Nanobody variants against MarR

The target is the multiple antibiotic resistance protein MarR from Neisseriaceae.

Target sequence: MKFSQNELNDVLNLISQRLPGFSTQQAQLARLLRIVTERLSGHLNEGLKEFGINENLWFAMMAVYASPNSEILPSRLSDLMDLTRTSATRLSDEMVEKGWVERHINQQDRRQIVLKLTEDGESFIRQVWPKVSSNSGEVWNNFSEEEYDRLEDLLTQLLTKLGN

Starting nanobody, numbered sequentially rather than by an antibody scheme: EVQLVESGGGLVQPGGSLRLSCAASSFFIFLFFMSWVRQAPGKGLEWIGRIDIFFATEYNPSLKSLVTISRDNSKNTLYLQMNSLRAEDTATYYCARNRSRFTEPSVEAVKYWGQGTTVTVSS

Structure prediction before any mutation:
Amino acid sequence: MKFSQNELNDVLNLISQRLPGFSTQQAQLARLLRIVTERLSGHLNEGLKEFGINENLWFAMMAVYASPNSEILPSRLSDLMDLTRTSATRLSDEMVEKGWVERHINQQDRRQIVLKLTEDGESFIRQVWPKVSSNSGEVWNNFSEEEYDRLEDLLTQLLTKLGN
Amino acid sequence: EVQLVESGGGLVQPGGSLRLSCAASSFFIFLFFMSWVRQAPGKGLEWIGRIDIFFATEYNPSLKSLVTISRDNSKNTLYLQMNSLRAEDTATYYCARNRSRFTEPSVEAVKYWGQGTTVTVSS
């Protein structure tokens, strides 16, 4: 069900009359962030569907690829993606199962395992990238440099308030 | 308010080493490419190097053998290790946060920088 902007404003104003301290603008901003986040995720996942992956797997592949020597520690992958160790392990297991990543013993510390991108993994990334790039352009192409900078600053400020 | 506070500068003899620190506040450094830039007295800004969110580094070729950039995300702190210092390395050194839209290693990519810390290498 879609609300018109007037219908939404009426609901928010009614709530404002009944709950002391309620801010209609803060409520609208929080709502917009939730919707935008969900829609960005859906947009990327729809573009990835033809390749049989979702955004989490794509982001994990990109994290391995972009790391020095296309190698990353599982703990670093967990940190970069803001995932639990269990979730990062499950994701790395999937990449290994698909043949895109291999587990190797760390030459500098033989108690550690590193995740290394395979030739098949790199080839897969290069196959998918044109679609991801095109989808990103559909969303972001018409923003000015100042609009990008302002949005980044505001989101960074909000994230800092919420903590890591 | 985004703040970057450099420290660790001072007087050092030629051939010496120094580690500069940069404490960031009001943002998390793990979200951004971070850079070091310097300005010798009476000279323009010179880009030293950067470190990306995957900890990959890139350096000005003329300085690559002398410097190492690292960061500690848990302390929200960026570091510049300098070795084999020469009189020509006398400068004010700035920690910087890069604009996300710039991937090229340049001073033009910098959006925020700190007050600087001065390093003097005595002849």

All structures here are modeled, and the effects on binding are estimates that no experiment has checked.

The binder's R101, in CDR3, rests against the target's helical residue E145. What does R101W do? It is predicted to impair binding, and the starting design remains the baseline. The variant cannot be placed reliably on the target, so there are no contacts to explain why.

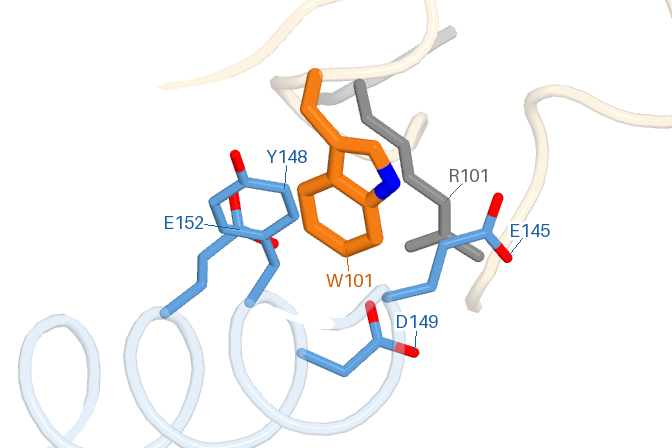
R101W is shown with the old side chain in gray, the new one in orange, and target residues E145, Y148, D149 and E152 in blue. The close-ups each come from a single predicted structure, whose polar contacts are dashed; the text goes by what most predictions agree on, which may be fewer bonds.

In CDR2, the binder's F54 lies against the target's A63, A66 and L80. How does the smaller, polar side chain of F54N fare there? It is inferior by the score and is dropped. No dependable bound arrangement emerges, but a patch of alanine and leucine plausibly prefers a hydrophobic ring to an amide.

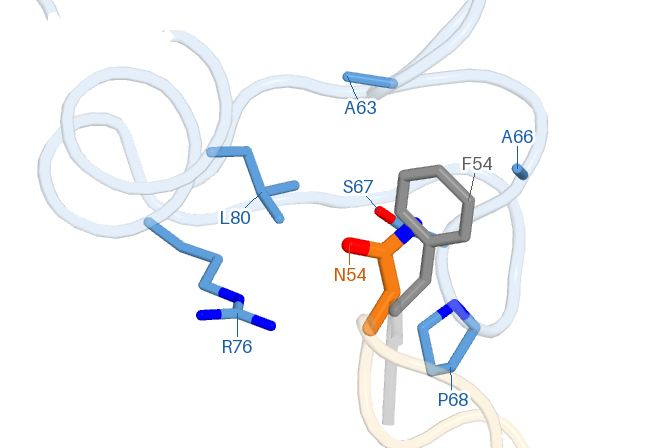
F54N is shown with target residues A63, A66, S67, P68, R76 and L80.

The binder's K111, in CDR3, touches the target's D149 and forms a salt bridge with D153. Does K111R, which keeps the charge, matter? The mutation is predicted to improve binding and enters the baseline. Arginine keeps the same partners, so the contacts alone do not explain the gain, though its broad guanidinium group may meet the acids with better geometry.

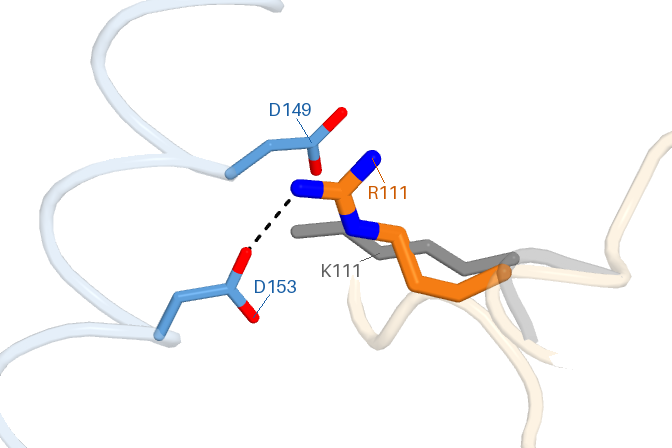
K111R is shown with the target's D149 and D153.

In CDR1, the binder's F30 leans on the target's N164, and L31 on the target's L159. What comes of F30D with L31F? The pair is superior by the score, and both carry forward. D30 now hydrogen bonds to N164, while F31 lies against L159. A polar partner for the amide and a larger hydrophobic face for the leucine could each help, but this round cannot separate them.

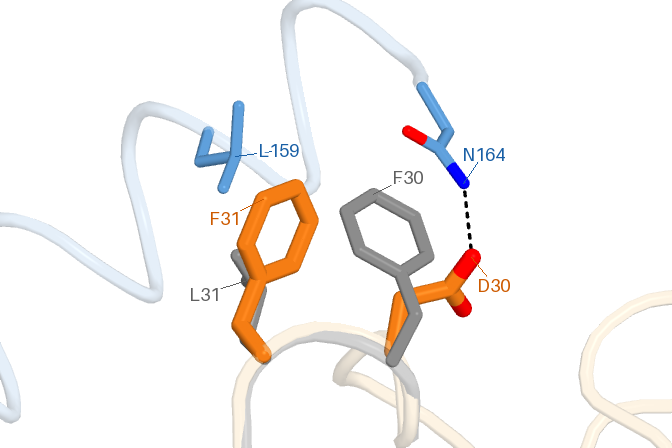
F30D and L31F are shown with the target's L159 and N164.

The binder's F55, in CDR2, sits against the target's R76, while R101 now forms salt bridges with the target's E145 and D149. Where do F55G and R101H together leave the design? It is about level by the score, and the baseline stands. G55 only grazes the target's P68, which the binder's A56 no longer touches, and H101 rests on the target's E145 and Y148. New salt bridges from the binder's R99 to E145 and R111 to D149 may offset both the losses and the approach of the binder's R71 to the like-charged R76.

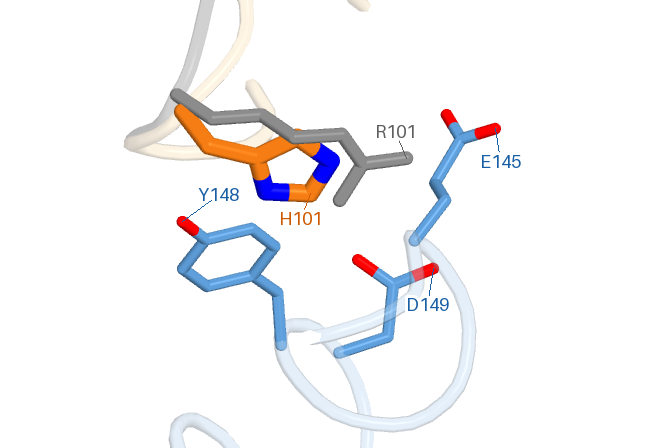
R101H is shown with the target's E145, Y148 and D149.

The binder's R99, in CDR3, forms a salt bridge with the target's D149. What happens when R99L makes it hydrophobic? The model predicts impaired binding, so arginine stays. Leucine scarcely reaches D149, and although the binder's R101 settles against that residue, R111 loses its contacts with the target's D149 and D153. Removing one charge seems to unsettle the neighboring pairings.

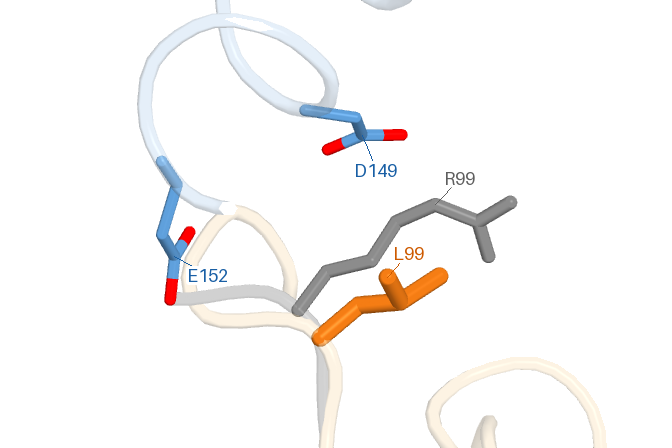
R99L is shown with the target's D149 and E152.

The binder's F27, in CDR1, brushes the target's T156 and T160, and S100, in CDR3, hydrogen bonds to the target's E152. What about F27T with S100R? This variant is far inferior by the score and is set aside. It has no trustworthy placement on the target. Arginine may be too bulky where serine fits, or F27 may support its own loop's shape.

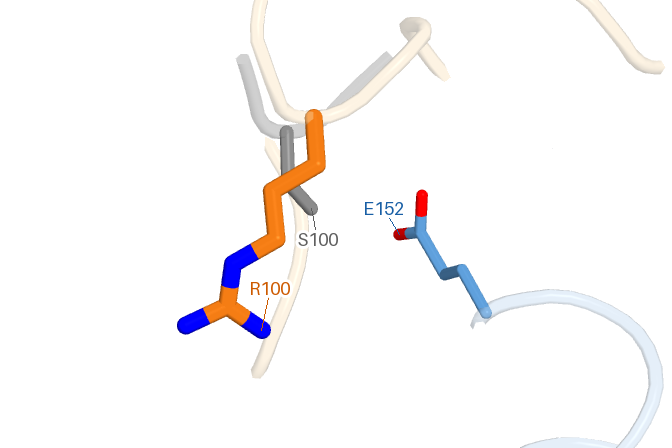
S100R is shown with the target's E152.

The binder's R99 pairs with the target's D149, and R101 with both D149 and E145. How do R99K and R101S together compare? They are predicted to impair binding, and neither is kept. K99 pairs with E145 instead, and S101 makes no lasting contact. The binder's R111 gains a bridge to D149, apparently too little to replace what the arginines supplied.

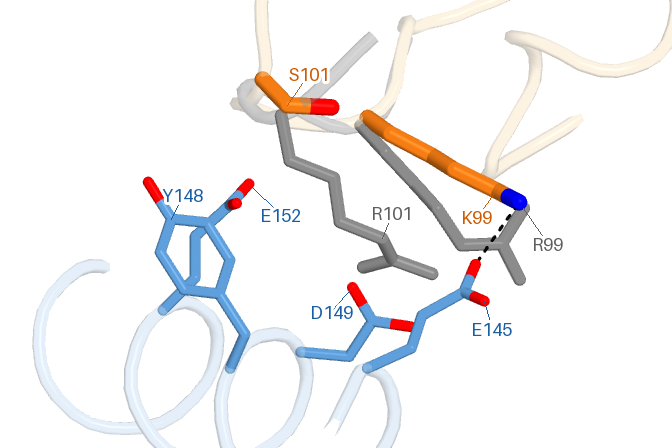
R99K and R101S are shown with the target's E145, Y148, D149 and E152.

The binder's D52, in CDR2, has no consistent target partner, while R101 still bridges to the target's E145 and D149. What follows from combining D52N with R101W? The combination is superior by the score and becomes the baseline. N52 hydrogen bonds to the backbone of the target's A66. W101 spreads over the target's E145, Y148 and D149, hydrogen bonding to D149. Elsewhere, the binder's F31 and F54 reach the target's N164 and S67 respectively, and S100 adds a backbone hydrogen bond to the target's E152, while F28 leaves the target's L159.

R101W alone was inferior in the first round, so its value probably depends on context. N52 may provide an anchor that lets the tryptophan fit, but the baseline has also changed at positions 30, 31 and 111.

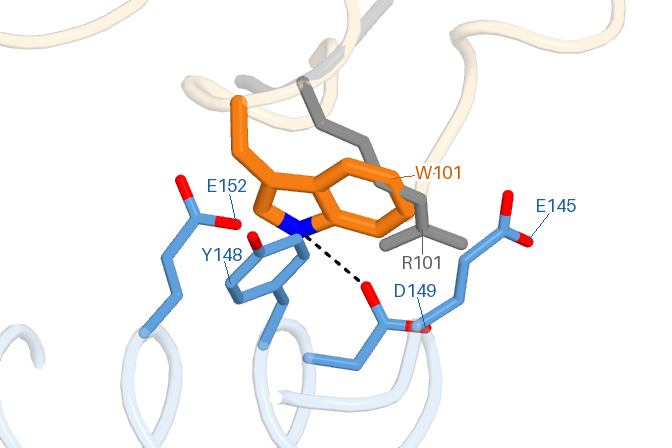
R101W is shown with the target's E145, Y148, D149 and E152.

With the binder's F27 skimming the target's T156 and T160, and F55 against the target's R76, what do F27S and F55W bring? They are predicted to impair binding and are discarded. W55 stays on R76, S27 lightly touches the target's G163 and N164, and the binder's R97 gains a salt bridge to the target's E152. However, the binder's F28 loses the target's T160, G163 and N164, suggesting that a shifted CDR1 is the cost.

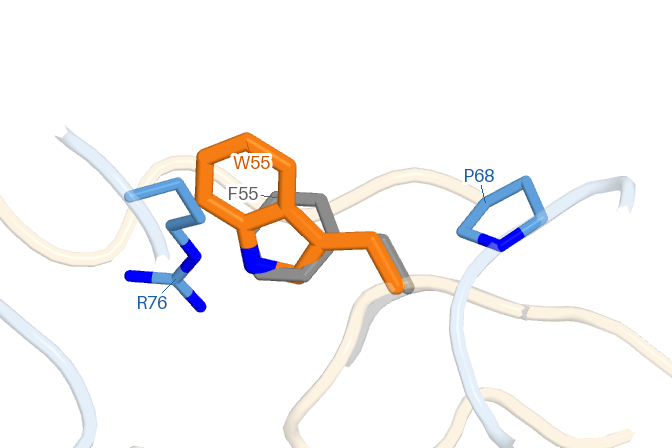
F55W is shown with the target's P68 and R76.

In the baseline, F28 of CDR1 covers the target's T160, G163 and N164. How does F28L, still hydrophobic, perform? By the score it is inferior, so phenylalanine remains. Leucine touches only N164, which suggests that spanning this end of the target takes the breadth of a ring.

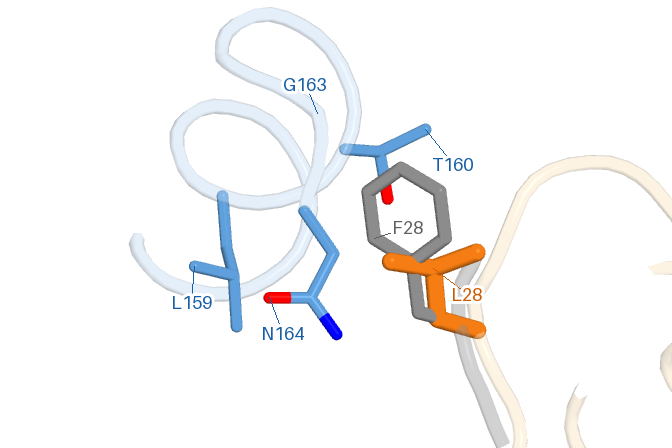
F28L is shown with the target's L159, T160, G163 and N164.

The binder's F31 contacts the target's L159 and N164, and W101 covers the target's E145, Y148 and D149. What is the effect of F31L with W101H? A large impairment of binding is predicted, and the baseline holds. L31 retains only L159, while H101 hydrogen bonds to E145 and touches Y148 but loses D149. Reduced coverage is a likely cause, though neither mutation is tested alone.

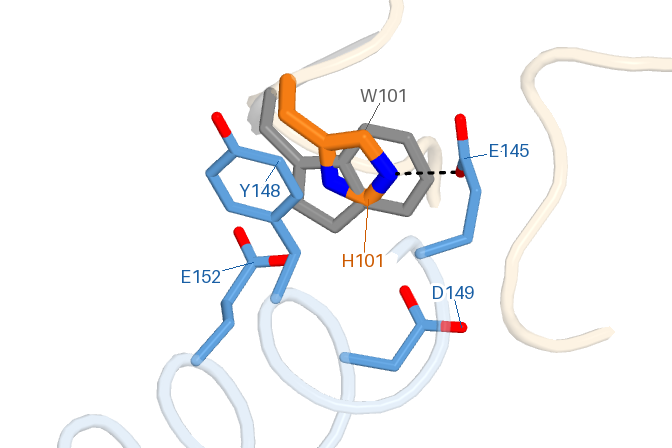
W101H is shown with the target's E145, Y148, D149 and E152.

In CDR3, the binder's R97 forms a salt bridge with the target's D153, and N98 just reaches the target's E152. How does the design respond to R97F and N98P? It is far inferior by the score, and both are rejected. Without a credible bound structure the reason is conjecture, but phenylalanine cannot form the bridge, and proline may distort the loop.

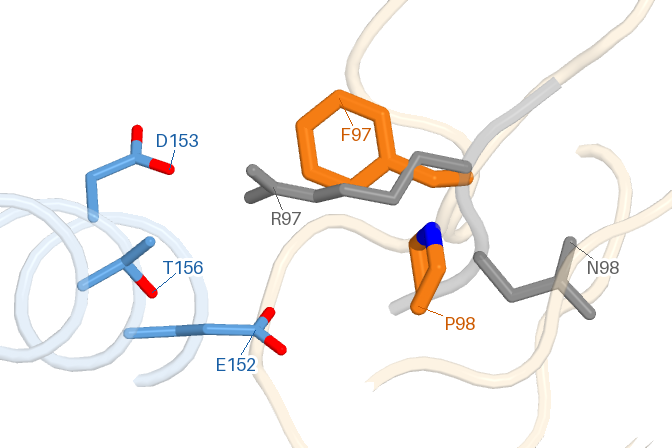
R97F and N98P are laid onto the earlier design's pose, with the target's E152, D153 and T156.

The binder's R111 touches the target's D149 and pairs with D153. Does returning to lysine through R111K make a difference in this baseline? It is predicted to impair binding, so R111 stays, in agreement with the third round. Lysine forms salt bridges with both aspartates, so the contacts again fail to explain the preference for arginine.

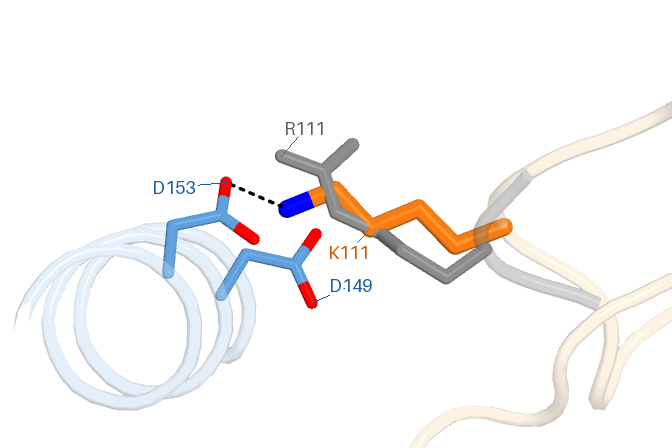
R111K is shown with the target's D149 and D153.

The binder's N52 hydrogen bonds to the backbone of the target's A66, while Y112, in CDR3, lies against the target's D153 and hydrogen bonds to it. What results from N52I with Y112V? The pair is far inferior by the score and is not adopted. Neither new residue holds a target contact, and the binder's F54 loses the target's S67. These aliphatic side chains cannot hydrogen bond, which probably contributes, though each one's share is unknown.

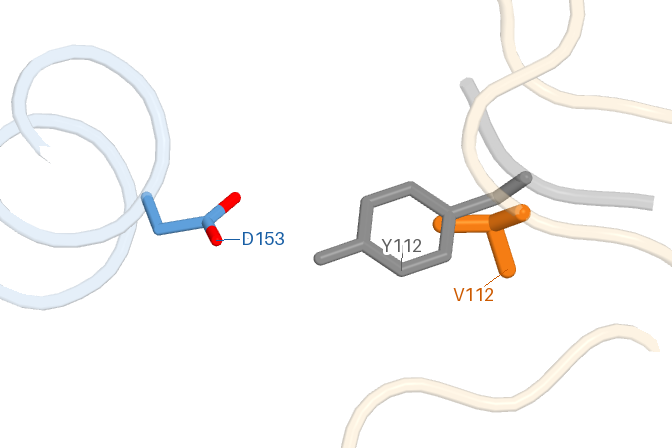
Y112V is shown with the target's D153.

The best design overall comes from the ninth round and carries F30D, L31F, D52N, R101W and K111R. It is far superior to the start by the score, and its interface is predicted with moderate confidence.

Final sequence: EVQLVESGGGLVQPGGSLRLSCAASSFFIDFFFMSWVRQAPGKGLEWIGRINIFFATEYNPSLKSLVTISRDNSKNTLYLQMNSLRAEDTATYYCARNRSWFTEPSVEAVRYWGQGTTVTVSS

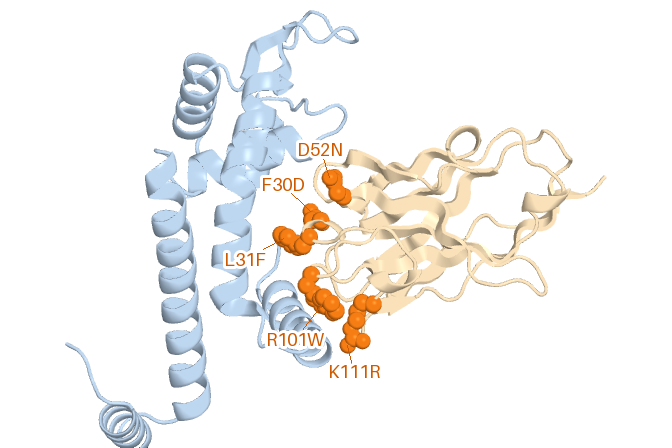
The final complex is shown with the target in pale blue, the binder in pale orange, and side chains that differ from the start as orange spheres.

What, then, does this target want from a binder? Along its acidic helix, from E145 to D153, the predictions favor arginines at binder positions 97, 99 and 111, with hydrogen bonds from S100 and Y112. Tryptophan at 101 is favored only alongside the other retained mutations. From the target's E152 to N164, they favor the binder's aromatic F28, F31 and F32 beside a polar D30. At the other patch, they favor the binder's hydrophobic F54 on the target's A63, A66 and L80, and N52 bonding to the target's backbone.

The predictions argue against leucine at binder position 28 or 99, asparagine at 54 and lysine at 111. Less directly, paired mutations caution against shrinking F27, F31 or W101, enlarging S100, replacing R97 and N98 with phenylalanine and proline, or making positions 52 and 112 aliphatic.